# Side-chain chemistry at a nanobody interface with phosphoribosyl-AMP cyclohydrolase

This site on phosphoribosyl-AMP cyclohydrolase posed a mixed chemical problem. An N-terminal loop bearing several greasy side chains lay beside a helix rich in charged and hydroxyl groups, so a binder faced both nonpolar surface and groups that are costly to strip of water.

Target sequence: MPDLFPSLKYHDGLIPVIVQDAKTLQVLMFAFANEEAVSLTRSTGYAHYFSRSRNKLWKKGEESGHLQKIVRICVDCDEDCLLYLVEQTGCACHEGYASCFFRTMEGEVILPRLKDPADIYSR

Starting nanobody: QVQLVESGGGLVQPGGSLRLSCAASNFGEGAFGFNVMGWFRQAPGQGLEAVAAISPGGGYTYYADSVKGRFTISRDNSKNTLYLQMNSLRAEDTAVYYCAASADGGTTNPSMWYAWGQGTLVTVSS

All structures and binding changes came from computational prediction, and none was measured experimentally. Residues are numbered sequentially along each chain, not by an antibody scheme. Every edit was made on the nanobody, and each candidate was compared with the current lead, initially the starting design.

## 1. T107->V

T107 in CDR3 had no assignable contacts, because the starting design could not be placed reliably on the target. With valine there, the candidate was predicted to bind far better and became the current lead. It adopted a defined pose with V107 against target F5. Exchanging a hydroxyl for a methyl at nearly constant size probably suited this nonpolar neighbor.

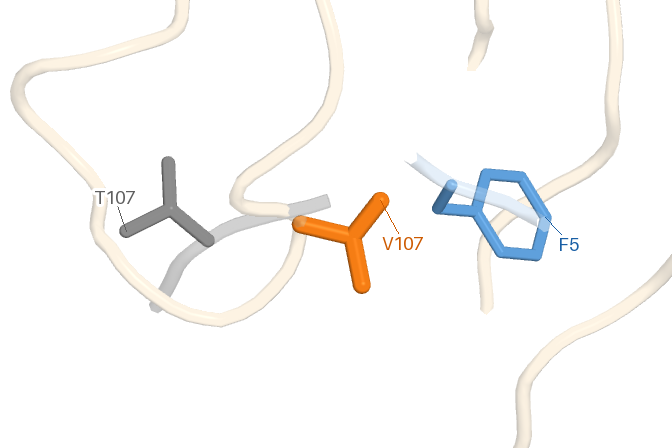
T107->V beside target F5, with the old side chain in gray, the new one in orange and the target in blue. These views use one predicted model apiece and draw its polar contacts as dashes; the text counts only contacts that most of the models share.

## 2. S102->D and D104->W

In CDR3, S102 grazed target R42, while D104 lay against target L8 and hydrogen-bonded to its backbone. The pair of edits was computed to be strongly unfavorable and was dropped. No reliable pose remained. The added charge, the bulky indole or the lost hydrogen bond could each have been responsible.

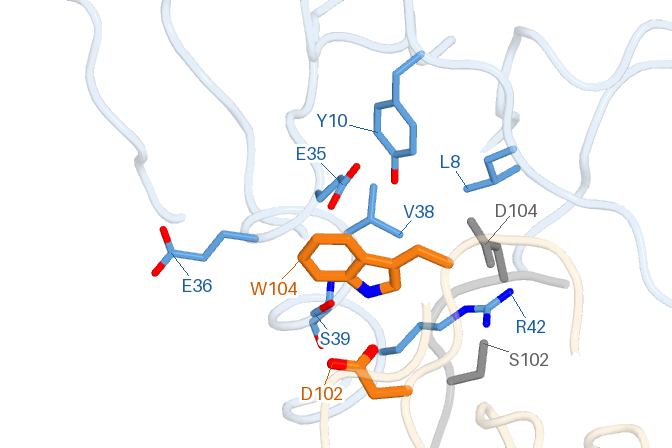
S102->D and D104->W laid onto the lead's pose, near target L8, Y10, E35 and R42.

## 3. N35->R and D104->S

N35 in CDR1 touched target R42 and hydrogen-bonded to its backbone, as D104 did with target L8. Predicted binding was greatly reduced, and the lead stayed. The complex lost its defined arrangement, perhaps because neither long arginine nor short serine could reproduce those bonds, though their effects were not separated.

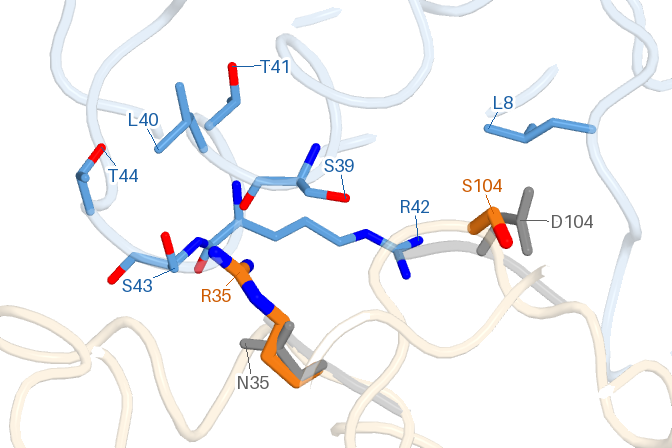
N35->R and D104->S superimposed on the lead's pose, with target L8, S39, R42 and S43.

## 4. F27->I and Y114->N

F27 in CDR1 rested on target S43, and Y114 in CDR3 covered target S39 and S43. This candidate underperformed badly in silico and was set aside. It could not be placed with confidence. One or both rings may have supplied a broad surface against the helix that smaller side chains could not.

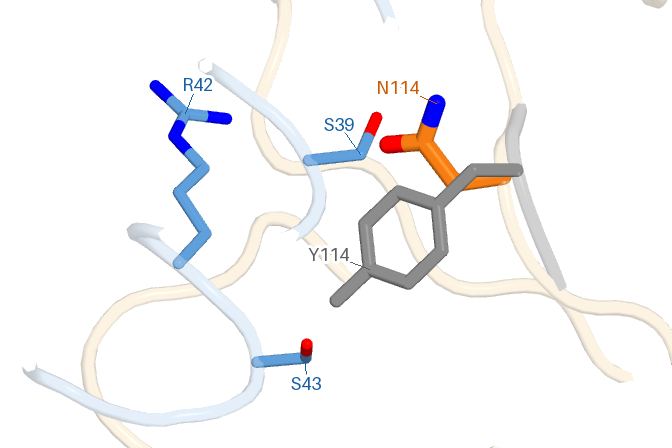
Y114->N laid onto the lead's pose, beside target S39, R42 and S43.

## 5. Y62->V

Y62 in CDR2 made only glancing contact with target F5. The edit was predicted to improve binding greatly and was carried forward. V62 nestled against target M1, P2 and L4, while binder V36 and A53 reached target L4 and binder A50 met target M1. Binder Y60, D104 and G105 gave up contacts with target L4, L8 and P6, respectively. The smaller side chain apparently let the target's N-terminus settle closer.

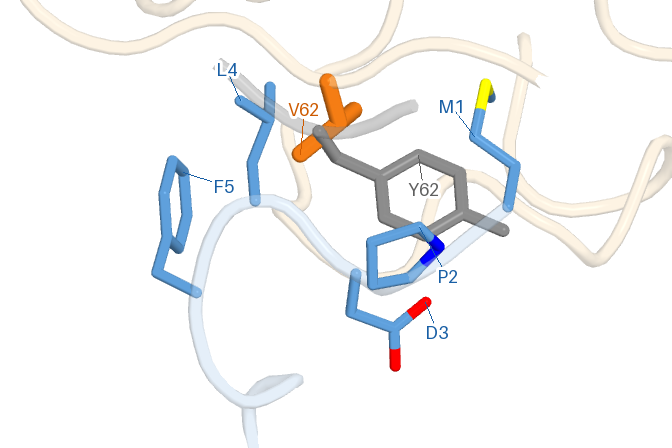
Y62->V with target residues M1 through F5.

## 6. F34->S and A103->Y

F34 in CDR1 sat against target R42, G45, I70 and V71, and A103 in CDR3 touched target R42. Both also hydrogen-bonded to that arginine through their backbones. The candidate was predicted to bind far worse and was not kept. No dependable pose emerged. Serine may have left the hydrophobic patch uncovered, or tyrosine may have crowded the helix.

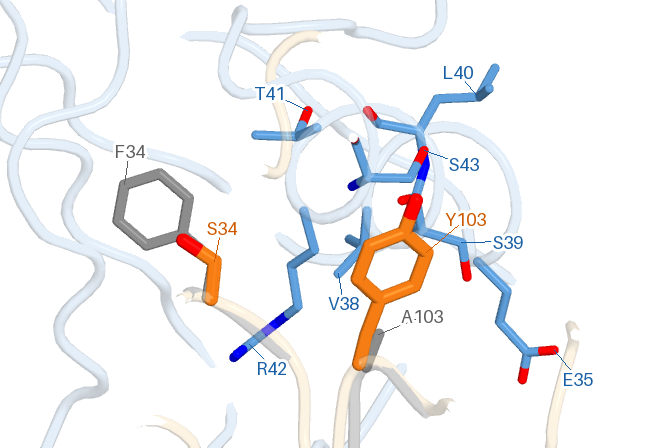
F34->S and A103->Y overlaid on the lead's pose, near target V38, S39 and R42.

## 7. G105->M and T108->N

In CDR3, G105 shared a backbone hydrogen bond with target L4, and T108 brushed target M1 and D3. Predicted binding was improved, and both edits entered the current lead. M105 kept the backbone bond and added contact with target F5, while N108 hydrogen-bonded to target D3 and the backbone of target M1. Binder Y60 replaced V36 against target F5, and binder A53 left target L4. Either the added nonpolar surface or the new polar bonds could have explained the gain.

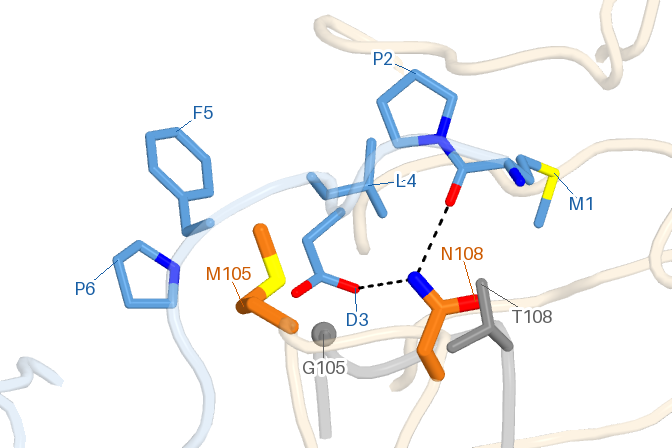
G105->M and T108->N along target residues M1 through P6.

## 8. V62->Y and M105->G

Binder V62 contacted target M1, P2 and L4, while binder M105 touched target F5 and bonded to the backbone of target L4. Restoring both original residues was computed to be highly unfavorable, so the lead stood. Y62 reached only target M1, and G105 made only backbone bonds, to target L4 and P6. Binder V107 also lost its bond to target D3 and its contact with target L4. A looser fit around the N-terminus was the likely cause.

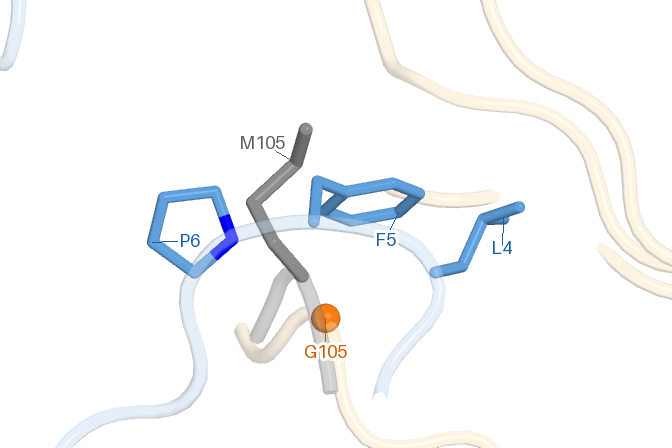
M105->G beside target L4, F5 and P6.

## 9. S102->D

Binder S102, still in marginal contact with target R42, was now edited alone. The change was predicted to impair binding severely and was discarded. Aspartate was enough to abolish a reliable pose, despite the nearby arginine. The contacts did not explain this, although a carboxylate might have disturbed the shape of CDR3.

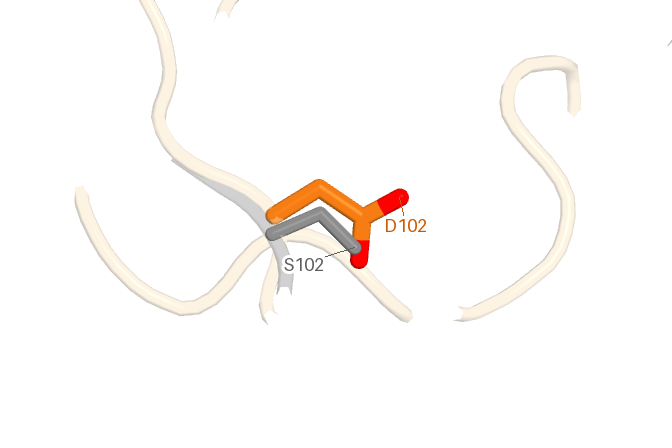
S102->D, with no target residue close enough to be drawn.

## 10. G106->F

G106 in CDR3 formed a main-chain hydrogen bond with the backbone of target F5. The candidate was predicted to bind much worse, leaving the lead in place. Its position on the target became uncertain. Glycine probably permitted a close approach or a backbone turn that phenylalanine could not.

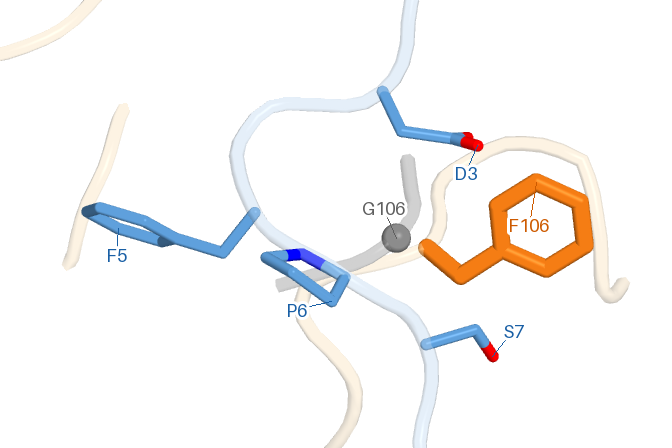
G106->F near target D3, F5, P6 and S7.

## 11. M105->L

Binder M105 leaned on target F5 and paired its backbone with that of target L4. The leucine candidate outperformed the current lead in silico and replaced it. L105 contacted target L8 and V75 instead. Binder V2 reached target S43, while binder N108 lost backbone-mediated bonds with target M1 and D3. The branched side chain seemed to fit a different hydrophobic patch well enough to offset those losses.

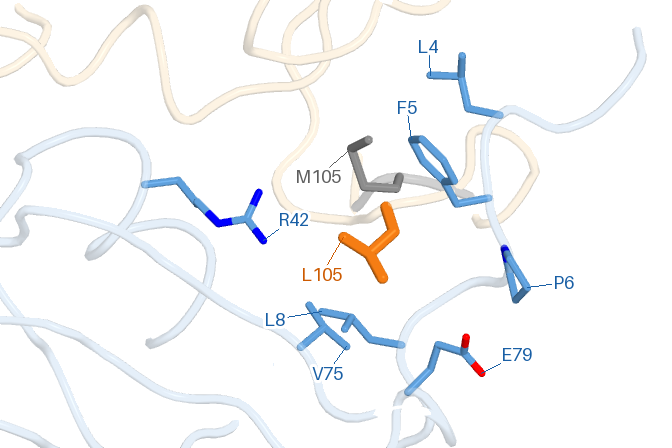
M105->L with target residues including L4, F5, L8 and V75.

## 12. D104->L

Binder D104 touched target S7 and hydrogen-bonded both to it and to the backbone of target L8. Predicted binding was sharply reduced, and the edit was rejected. No trustworthy pose was found. Leucine resembles aspartate in shape but its side chain cannot accept hydrogen bonds, which suggested that polarity mattered here.

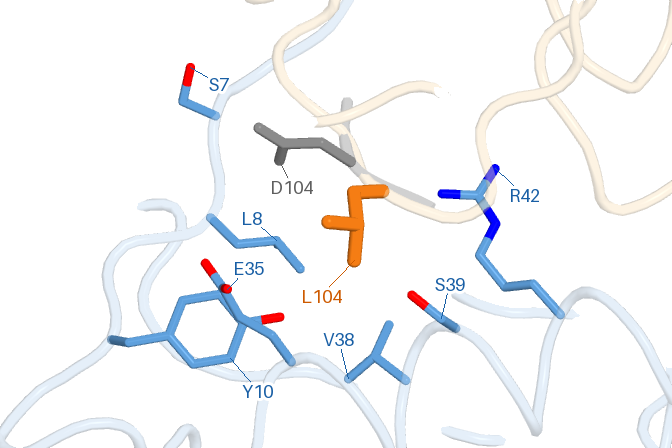
D104->L near target S7, L8, Y10 and R42.

## 13. V36->Y

V36 in CDR1 lay against target L4. Tyrosine was computed to be strongly unfavorable and was not retained. Y36 kept that contact and reached target R42, but among other shifts binder D104 lost its bond to target S7 and binder L105 left target V75. The larger ring may have pushed CDR3 out of position.

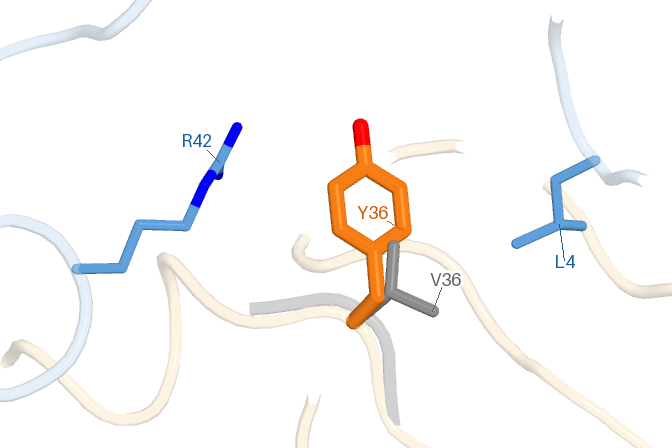
V36->Y with target L4 and R42.

## 14. M112->K

M112 in CDR3 rested against target E35 and V38. The candidate was predicted to bind worse, so methionine stayed. K112 formed a salt bridge with target E35 but no longer touched target V38. Binder D104 lost its bond to target S7, and binder L105 traded target L8 for F5. The ion pair probably did not repay the lost nonpolar contact.

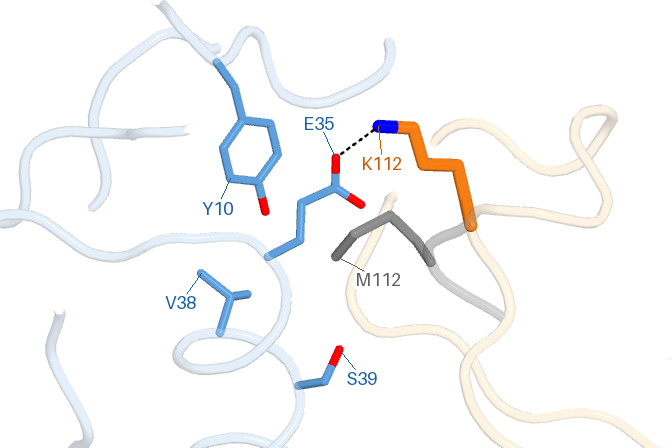
M112->K beside target Y10, E35, V38 and S39.

## 15. V62->Y

Binder V62, in contact with target M1, P2 and L4, was this time reverted alone. The candidate underperformed by a wide margin in silico, and valine was kept. Y62 touched only target P2, while binder V36 parted from target L4 and binder V107 lost packing against target D3. This supported the inference that tyrosine was too bulky here.

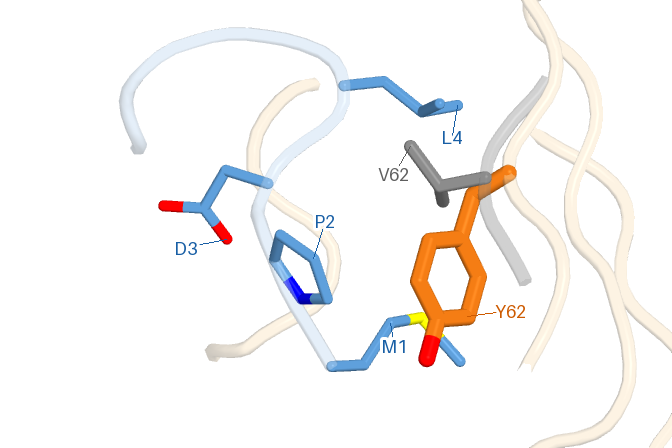
V62->Y with target residues M1 through L4.

## 16. Y114->R

Binder Y114 lay across target S39 and S43. The edit was predicted to impair binding and was not adopted. R114 contacted target E35 and E36, forming a salt bridge with the former and a hydrogen bond with target S39. Binder M112 lost target V38, and binder A31 replaced V2 at target S43. The new polar bonds apparently counted for less than the ring's fit along the helix.

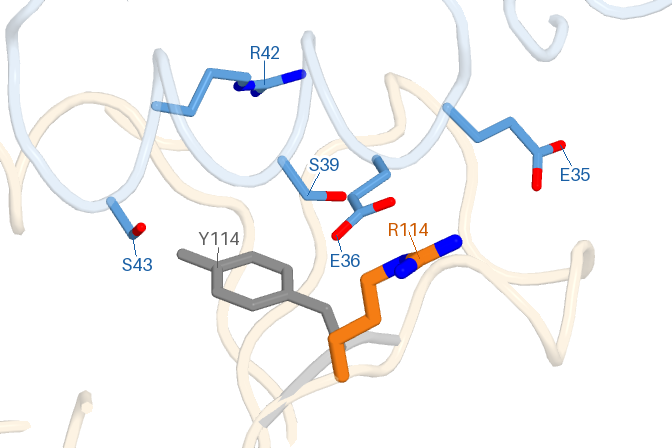
Y114->R near target E35, E36, S39, R42 and S43.

## The final design and what the predictions favored

Candidate 11 was the best overall and was predicted to bind far better than the start. It carried Y62->V, G105->L, T107->V and T108->N, although the last was never tested alone.

Final sequence: QVQLVESGGGLVQPGGSLRLSCAASNFGEGAFGFNVMGWFRQAPGQGLEAVAAISPGGGYTVYADSVKGRFTISRDNSKNTLYLQMNSLRAEDTAVYYCAASADLGVNNPSMWYAWGQGTLVTVSS

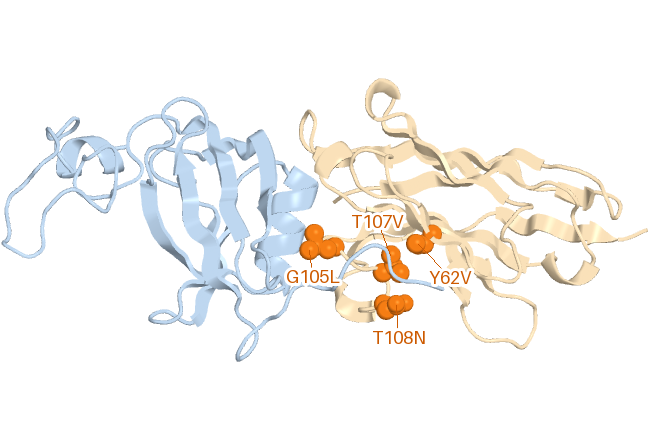
The whole final complex, with the target in pale blue, the binder in pale orange and side chains that differ from the start as orange spheres.

Along the target's N-terminal loop, the predictions favored branched aliphatic side chains: binder V62 and V107 around target M1 and L4, and binder L105 against target L8 and V75. They also favored keeping binder D104 as a hydrogen-bond acceptor for target S7 and L8.

On the helix, they favored nonpolar M112 against target E35 and V38, and aromatic Y114 over target S39 and S43. Binder F27, F34, N35 and A103 gathered around target R42 and S43, but the case for keeping each rested only on contacts and paired edits.

The predictions argued against aromatic bulk at binder positions 36, 62 and 106, aspartate at 102 and leucine at 104. They also disfavored trading the packing at binder positions 112 or 114 for a salt bridge with target E35.